# Design review: a minibinder against bacterial shikimate kinase

The target is a bacterial shikimate kinase, the enzyme that phosphorylates shikimate on the way to the aromatic amino acids.

Target sequence: MLENDNNNIFLIGPMGSGKTSVGAIVAKILAKEFHDTDQEIEAGTGVDISYVFDVEGEMGFRKREEKLVTAITQKKNIVLATGGGAIESEKNRHCLASNGFVVYLETSLEDQVLRARPSGKRPLLQNVDPKKKLQELMHKRKSLYESIADTIVKTEGHNSHSLAKQVIENFDAHRNSKP

Starting binder, 66 residues: DYMTEPQIEREFFKLEYEYDKAYNEYQEAKDAEDGKEIPIALQVVKDRMADFVALFDHIDKQLAAQ

Here is the predicted structure of the unmutated complex.
Amino acid sequence: MLENDNNNIFLIGPMGSGKTSVGAIVAKILAKEFHDTDQEIEAGTGVDISYVFDVEGEMGFRKREEKLVTAITQKKNIVLATGGGAIESEKNRHCLASNGFVVYLETSLEDQVLRARPSGKRPLLQNVDPKKKLQELMHKRKSLYESIADTIVKTEGHNSHSLAKQVIENFDAHRNSKP
Amino acid sequence: DYMTEPQIEREFFKLEYEYDKAYNEYQEAKDAEDGKEIPIALQVVKDRMADFVALFDHIDKQLAAQ
Repeated sequence: MLENDNNNIFLIGPMGSGKTSVGAIVAKILAKEFHDTDQEIEAGTGVDISYVFDVEGEMGFRKREEKLVTAITQKKNIVLATGGGAIESEKNRHCLASNGFVVYLETSLEDQVLRARPSGKRPLLQNVDPKKKLQELMHKRKSLYESIADTIVKTEGHNSHSLAKQVIENFDAHRNSKP
Repeated sequence: DYMTEPQIEREFFKLEYEYDKAYNEYQEAKDAEDGKEIPIALQVVKDRMADFVALFDHIDKQLAAQ
């Protein structure tokens, strides 16, 4: 009853950003229902994400993820932690941006993975280099996180409780700035 | 062992998921201040990062052989 139509917090960001840990703490402190898209897919299918990916491929997994994000973002008073690749769906970006306060948990590990090039012997043809394609995917994801984030919280050097406090402070500031 | 582009993408996604899981478990150990579990969980995170390095090394070797 404390808030009207902007009572949701959505955590986005790459692997290793701590979305689940931070989200659970935020949800507990703010008395919000906590959802994690990867955990809900596992609960709904009865198998882990790797198995879903083996059987249905990335496209099948992304369709499950998109359906779930669409449904969950219609709820009120929740914290949602999304999988790192959920940002790739335009529908997911719309649902997240339209229905809650979007927090991008940014990590320096993103940069480390993107820069994990071997002692660069030759990418002879960039369009046929699978490593380059994967790095381009990760660069695209970063741009997409930034495109819908209401706030960015840098995770390096902080534990989950410190990050949760920062998320809550940013959420409160955001709500107070909307007369 | 030759990997097709779809096989590489599938392995990358699996590694991404497993790294994120390991990282969350490490954060839980840190949040609980579990001094015995913290170094164990940290090693799992490092092992999952090594798995990413191994995938990229494999891709480079495959390209060099062509």

The site centres on the target's loop from Met15 to Gly18 and the nearby Arg141. Around them lie a hydrophobic surface including Val113, Leu114, Leu134 and Met138, edged by Lys131 and Lys133, and a more acidic region around Phe53. The binder meets the site with two helices.

Every structure and outcome in this ranked series is computed, and none is measured. Each mutant is compared with its parent, the best design up to that point.

## 1. p.Met49Lys and p.Ala64Leu

Together, p.Met49Lys and p.Ala64Leu are predicted to be harmless but bring no gain, so the parent stays. On the binder's second helix, Met49 rests against target Leu109 and Val113, whereas lysine only grazes Leu109 and Gln112. Position 64 makes no lasting contact as either residue. The methionine's packing appears dispensable, although neither mutation is tested alone.

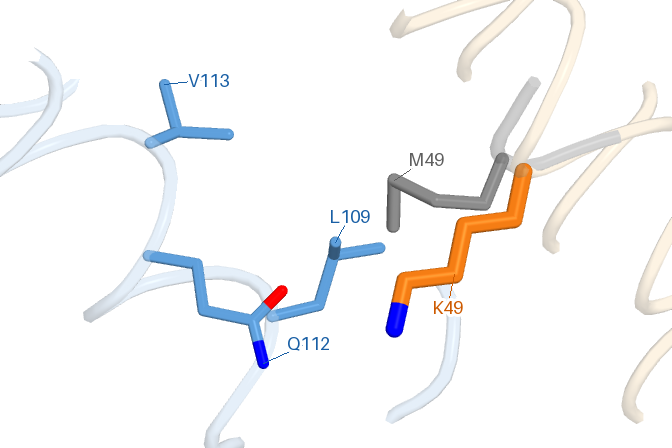
The p.Met49Lys mutation, with the old side chain gray, the new one orange, and target Leu109, Gln112 and Val113 blue. The close-ups each come from a single predicted structure, whose polar contacts are dashed; some don't hold up in repeat predictions, and the text doesn't count them.

## 2. p.Asp31Glu

The p.Asp31Glu mutant comes out level in the prediction and is not kept. Asp31, late in the binder's first helix, lies against target His161, and the longer glutamate forms a hydrogen bond to that histidine. The charge is unchanged, and the new bond brings no evident advantage.

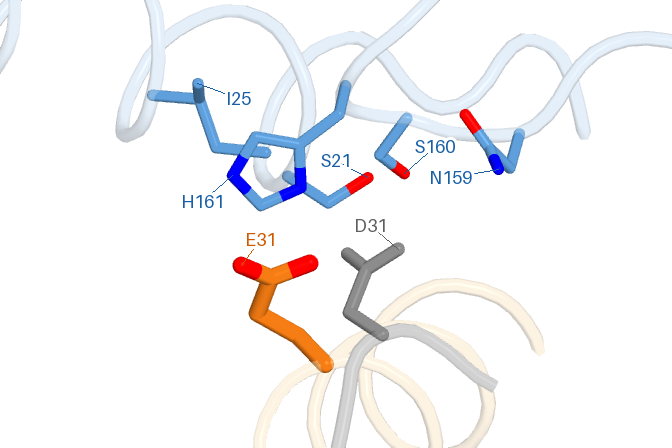
The p.Asp31Glu mutation beside target Ser21, Ile25, Ser160 and His161.

## 3. p.Glu16Asp

The p.Glu16Asp mutation is predicted to be harmful and is dropped. From the middle of the first helix, binder Glu16 lies against target Met15 and forms a salt bridge with Arg141. The mutant cannot be placed reliably on the target, so its contacts are unknown. Aspartate keeps the charge but is one methylene shorter, which suggests that reach matters here.

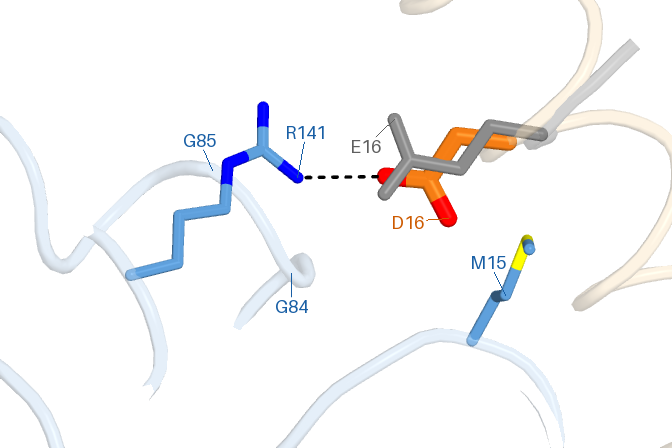
The p.Glu16Asp mutation with target Met15, Gly84, Gly85 and Arg141.

## 4. p.Asp20His and p.Asn24Ser

With p.Asp20His and p.Asn24Ser, the design comes out behind in the prediction, and the parent stands. Binder Asp20 touches target Met15 and hydrogen-bonds to the Gly16 backbone, despite sitting near the like-charged Asp38. One turn along, binder Asn24 meets target Thr20.

The model gives no dependable arrangement for the mutant. Histidine may fit the loop poorly, or serine may be too short to reach Thr20, but the two effects cannot be separated.

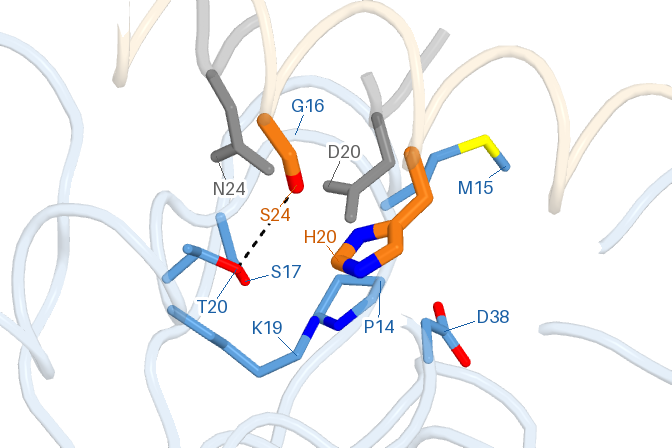
The p.Asp20His and p.Asn24Ser mutations near target Met15, Gly16, Thr20 and Asp38.

## 5. p.Val53His

The p.Val53His mutation is predicted to be helpful, and this mutant becomes the parent. Neither valine nor histidine at this second-helix position holds a contact with the target, so no direct interaction explains the gain.

Elsewhere, binder Phe12 and Phe56 now reach target Leu114, and binder Phe52 reaches Val113. Binder Tyr19 parts from target Gly16, and binder Met49 from Leu109. The benefit may be indirect, with the aromatic rings settling better onto the hydrophobic surface.

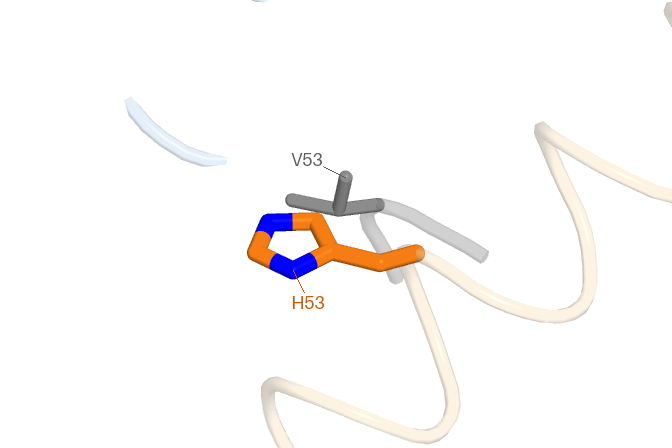
The p.Val53His mutation, with no target residue near enough to be drawn.

## 6. p.Arg10Asn

The p.Arg10Asn mutant comes out ahead in the prediction and is carried forward, along with His53. On the first helix, binder Arg10 only brushes target Phe53 and Asp54. Asparagine hydrogen-bonds to the backbone of target Phe53 and Glu58 and sits against Gly57, while binder Tyr17 gains a hydrogen bond to target Asp48. A short amide, able both to donate and to accept hydrogen bonds, plausibly suits this stretch of backbone better than a long, flexible arginine.

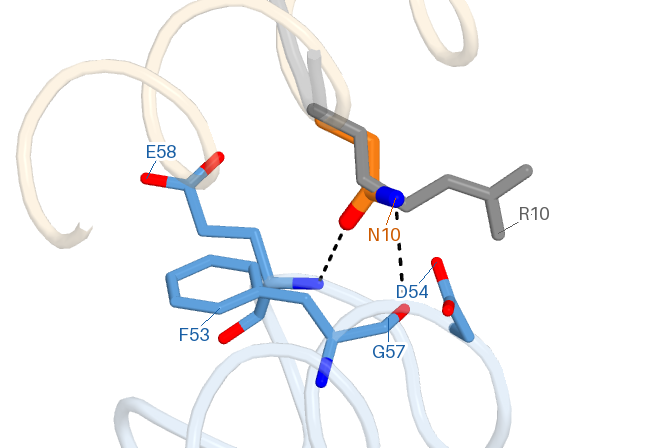
The p.Arg10Asn mutation facing target Phe53, Asp54, Gly57 and Glu58.

## 7. p.Asp31Thr

The prediction puts p.Asp31Thr behind the parent, so it is set aside. In this parent, binder Asp31 hydrogen-bonds to target Ser160 and leans on His161, while threonine keeps only a faint contact with His161. Target Asp48 also loses its hydrogen bond with binder Tyr17 and its salt bridge with binder Lys21. Since glutamate is tolerated here, threonine's short, beta-branched shape, which is also less favorable in a helix, may be the difficulty.

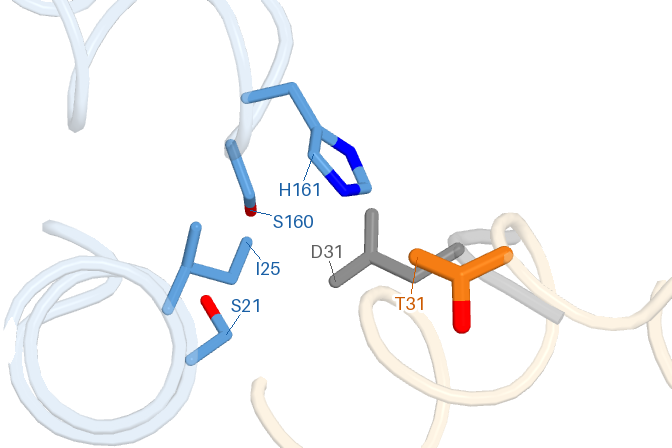
The p.Asp31Thr mutation with target Ser21, Ile25, Ser160 and His161.

## 8. p.Phe13Tyr and p.Lys30Ile

Combining p.Phe13Tyr with p.Lys30Ile is predicted to be very harmful, and neither is kept. Binder Phe13 sits among target Phe53, Glu58 and Arg141, and tyrosine exchanges the Arg141 contact for Leu137. Position 30 stays off the interface in both designs. Binder Phe56 picks up target Leu134, but binder Phe12 leaves Leu114 and both links to target Asp48 disappear.

The added hydroxyl may be hard to accommodate, or isoleucine may disturb the binder's own first helix. The pair does not show which is responsible.

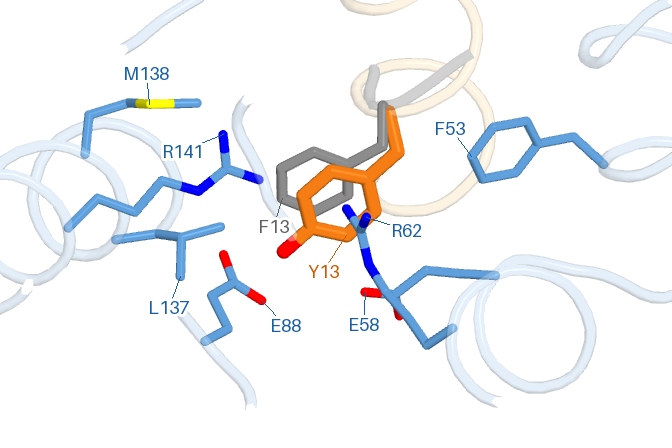
The p.Phe13Tyr mutation among target Phe53, Glu58, Leu137 and Arg141.

## 9. p.Glu9Phe and p.Asp31Asn

The mutant carrying p.Glu9Phe and p.Asp31Asn comes out ahead in the prediction, and both mutations join the parent. Binder Glu9 forms a salt bridge with target Lys133 but also lies close to the negative Glu58. Phenylalanine gives up the bridge, removes that repulsion and lays its ring against target Lys133 and Leu134, a plausible source of the gain, though it is not isolated.

Binder Asn31 keeps the contact with target His161 but lacks the hydrogen bond to Ser160. Binder Phe13 parts from target Arg141, and both Asp48 links go again, so these losses need not spoil a design.

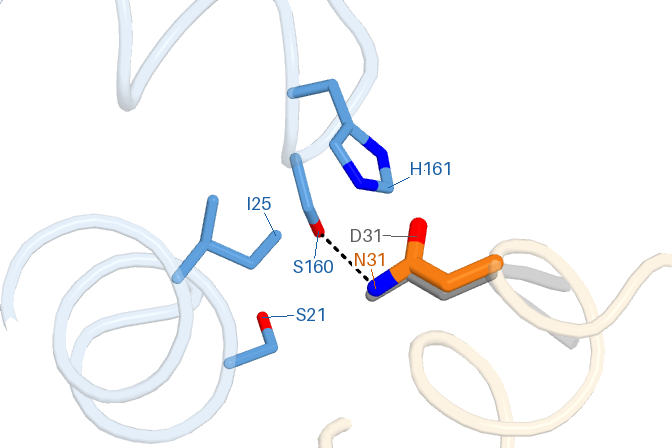
The p.Asp31Asn mutation near target Ser21, Ile25, Ser160 and His161.

## 10. p.Ala64Glu

The p.Ala64Glu mutation is predicted to be neutral, leaving the parent unchanged. Near the end of the binder's second helix, alanine and glutamate alike only skim target Arg122. No salt bridge forms, a reminder that placing opposite charges near each other does not ensure that they pair.

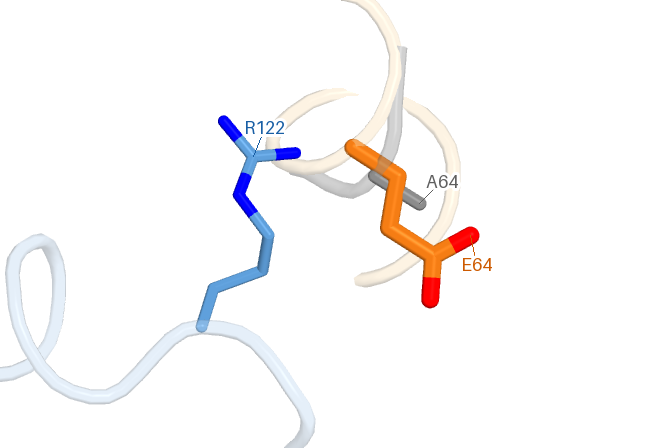
The p.Ala64Glu mutation beside target Arg122.

## 11. p.Glu18Thr

In the prediction, p.Glu18Thr comes out about even and is not adopted. Binder Glu18 hydrogen-bonds to target Ser50, which the shorter threonine hardly reaches. Binder Asn10 gains a contact with target Gly57, and binder Lys21 a salt bridge with Glu42. Either the Ser50 bond contributes little or these additions offset its loss.

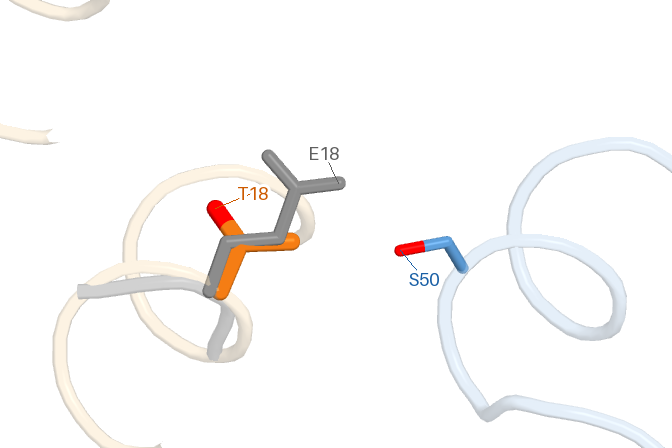
The p.Glu18Thr mutation next to target Ser50.

## 12. p.Phe56Val

The p.Phe56Val mutation is predicted to be harmless, but without a gain the parent stays. From the second helix, binder Phe56 covers target Val113, Leu114 and Lys131, while valine makes only glancing contact with Val113 and Lys131. The contacts do not explain why so much packing can go without a clear cost.

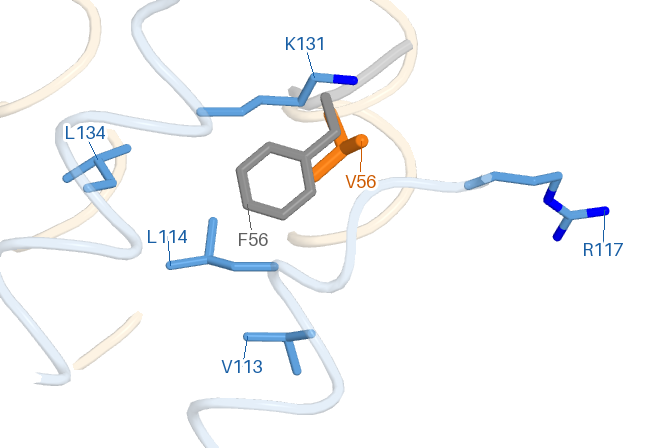
The p.Phe56Val mutation with target Val113, Leu114, Lys131 and Leu134.

## 13. p.Glu16Asp and p.Asp60Gln

Pairing p.Glu16Asp with p.Asp60Gln is predicted to be harmful, and both are dropped. Here binder Asp16 retains the contact with target Met15 and the salt bridge with Arg141. Binder Gln60 escapes the repulsion from target Asp129 but trades the Lys131 salt bridge for a slight touch. Nearby, binder Ile59 loses target Lys131, and binder Leu63 gains Pro130.

Asp16 alone is unfavorable in mutant 3, so it may contribute again, perhaps through poorer bridge geometry. The changes around Lys131 could also matter.

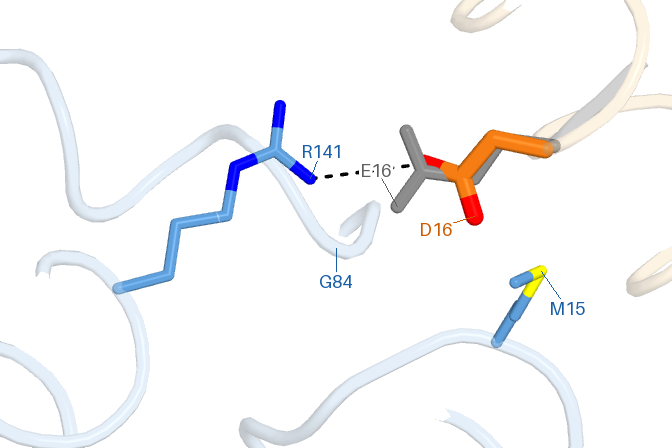
The p.Glu16Asp mutation facing target Met15, Gly84 and Arg141.

## 14. p.Glu16Trp

The p.Glu16Trp mutant comes out far behind in the prediction and is discarded. Binder Glu16 engages target Met15 and Arg141, but with tryptophan the binder's placement is too uncertain to assign contacts. A bulky, neutral indole cannot form the salt bridge and probably crowds the centre of the site.

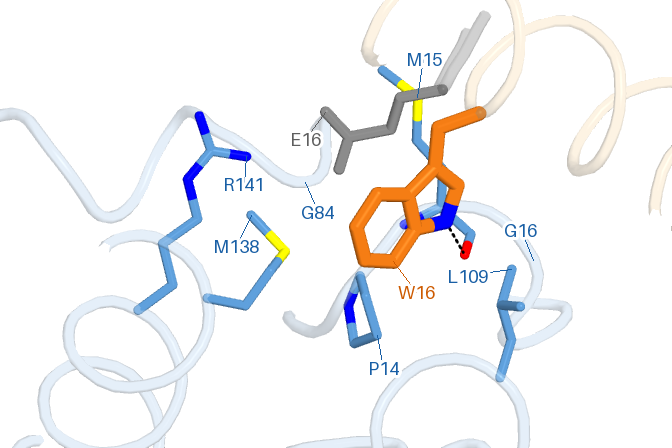
The p.Glu16Trp mutation among target Met15, Gly16, Leu109, Met138 and Arg141.

## 15. p.Phe13Ser

The prediction places p.Phe13Ser level with the parent, which is retained. Binder Phe13 contacts target Phe53, Glu58 and Leu137. Serine loses Leu137 but still meets Phe53 and hydrogen-bonds to Glu58. Binder Phe12, Tyr17 and Tyr19 also gain contacts with target Val113, Asp48 and Gly16, respectively. These gains may compensate for the missing ring, so position 13 does not appear to require an aromatic residue.

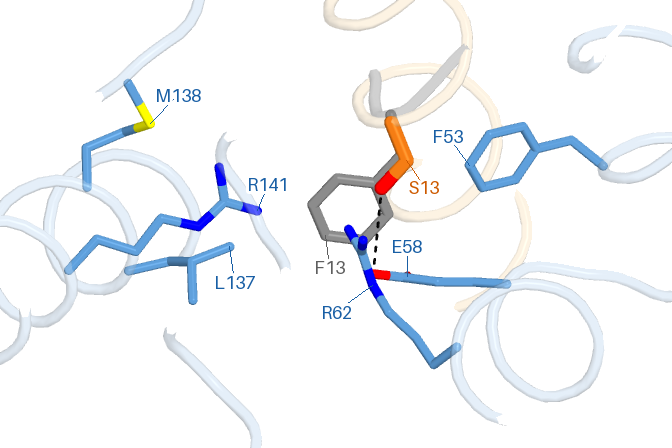
The p.Phe13Ser mutation with target Phe53, Glu58, Leu137 and Arg141.

## 16. p.Glu16Leu

The p.Glu16Leu mutation is predicted to be very harmful and is not kept. Leucine still lies against target Met15 and also touches Glu110, but the salt bridge with Arg141 is gone. Binder Tyr19 and Phe52 both lose their hold on Met15. Hydrophobic contact apparently cannot replace a well-placed carboxylate here.

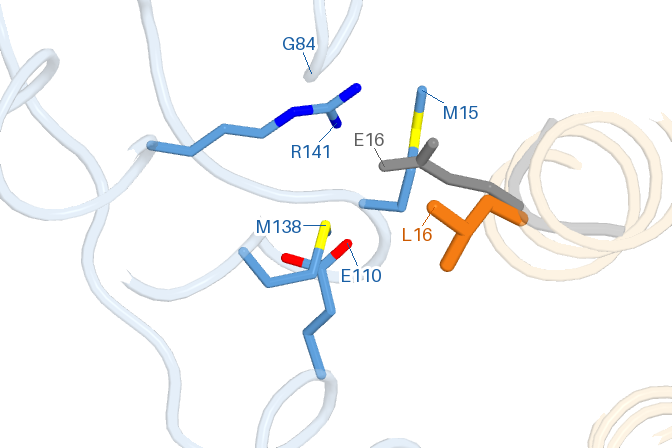
The p.Glu16Leu mutation near target Met15, Glu110 and Arg141.

## The best design and what the target wants

The best design is mutant 9, which carries p.Glu9Phe, p.Arg10Asn, p.Asp31Asn and p.Val53His. It comes out far ahead of the starting binder in the prediction, and its interface is modelled with confidence.

Final sequence: DYMTEPQIFNEFFKLEYEYDKAYNEYQEAKNAEDGKEIPIALQVVKDRMADFHALFDHIDKQLAAQ

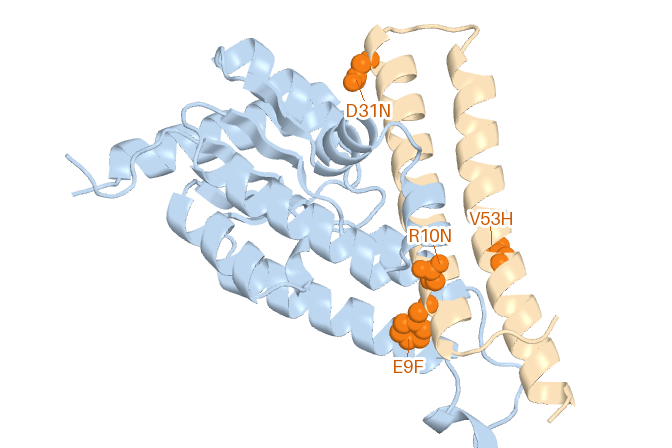
The whole final complex, with the target pale blue, the binder pale orange and the side chains that differ from the start as orange spheres.

The predictions most clearly favor glutamate at binder position 16, lying against target Met15 and paired with Arg141. They also favor a short amide at position 10 to bond with the target backbone, and histidine over valine at 53, apparently for an indirect reason. Phenylalanine at 9 and asparagine at 31 are favored as a pair, as is keeping Asp20 and Asn24 beside target Gly16 and Thr20.

Binder Phe12, Phe52 and Phe56 cover hydrophobic parts of the site in the model. Of these, only position 56 is varied, and it accepts valine. Serine is tolerated at 13, and the changes tried at 18, 49 and 64 make little predicted difference.

The predictions argue against a shorter acid or a hydrophobic residue at binder position 16, and against threonine at 31. Tyr13 with Ile30, His20 with Ser24, and Gln60 with Asp16 are also combinations to avoid, although each partner's share of the cost remains unresolved.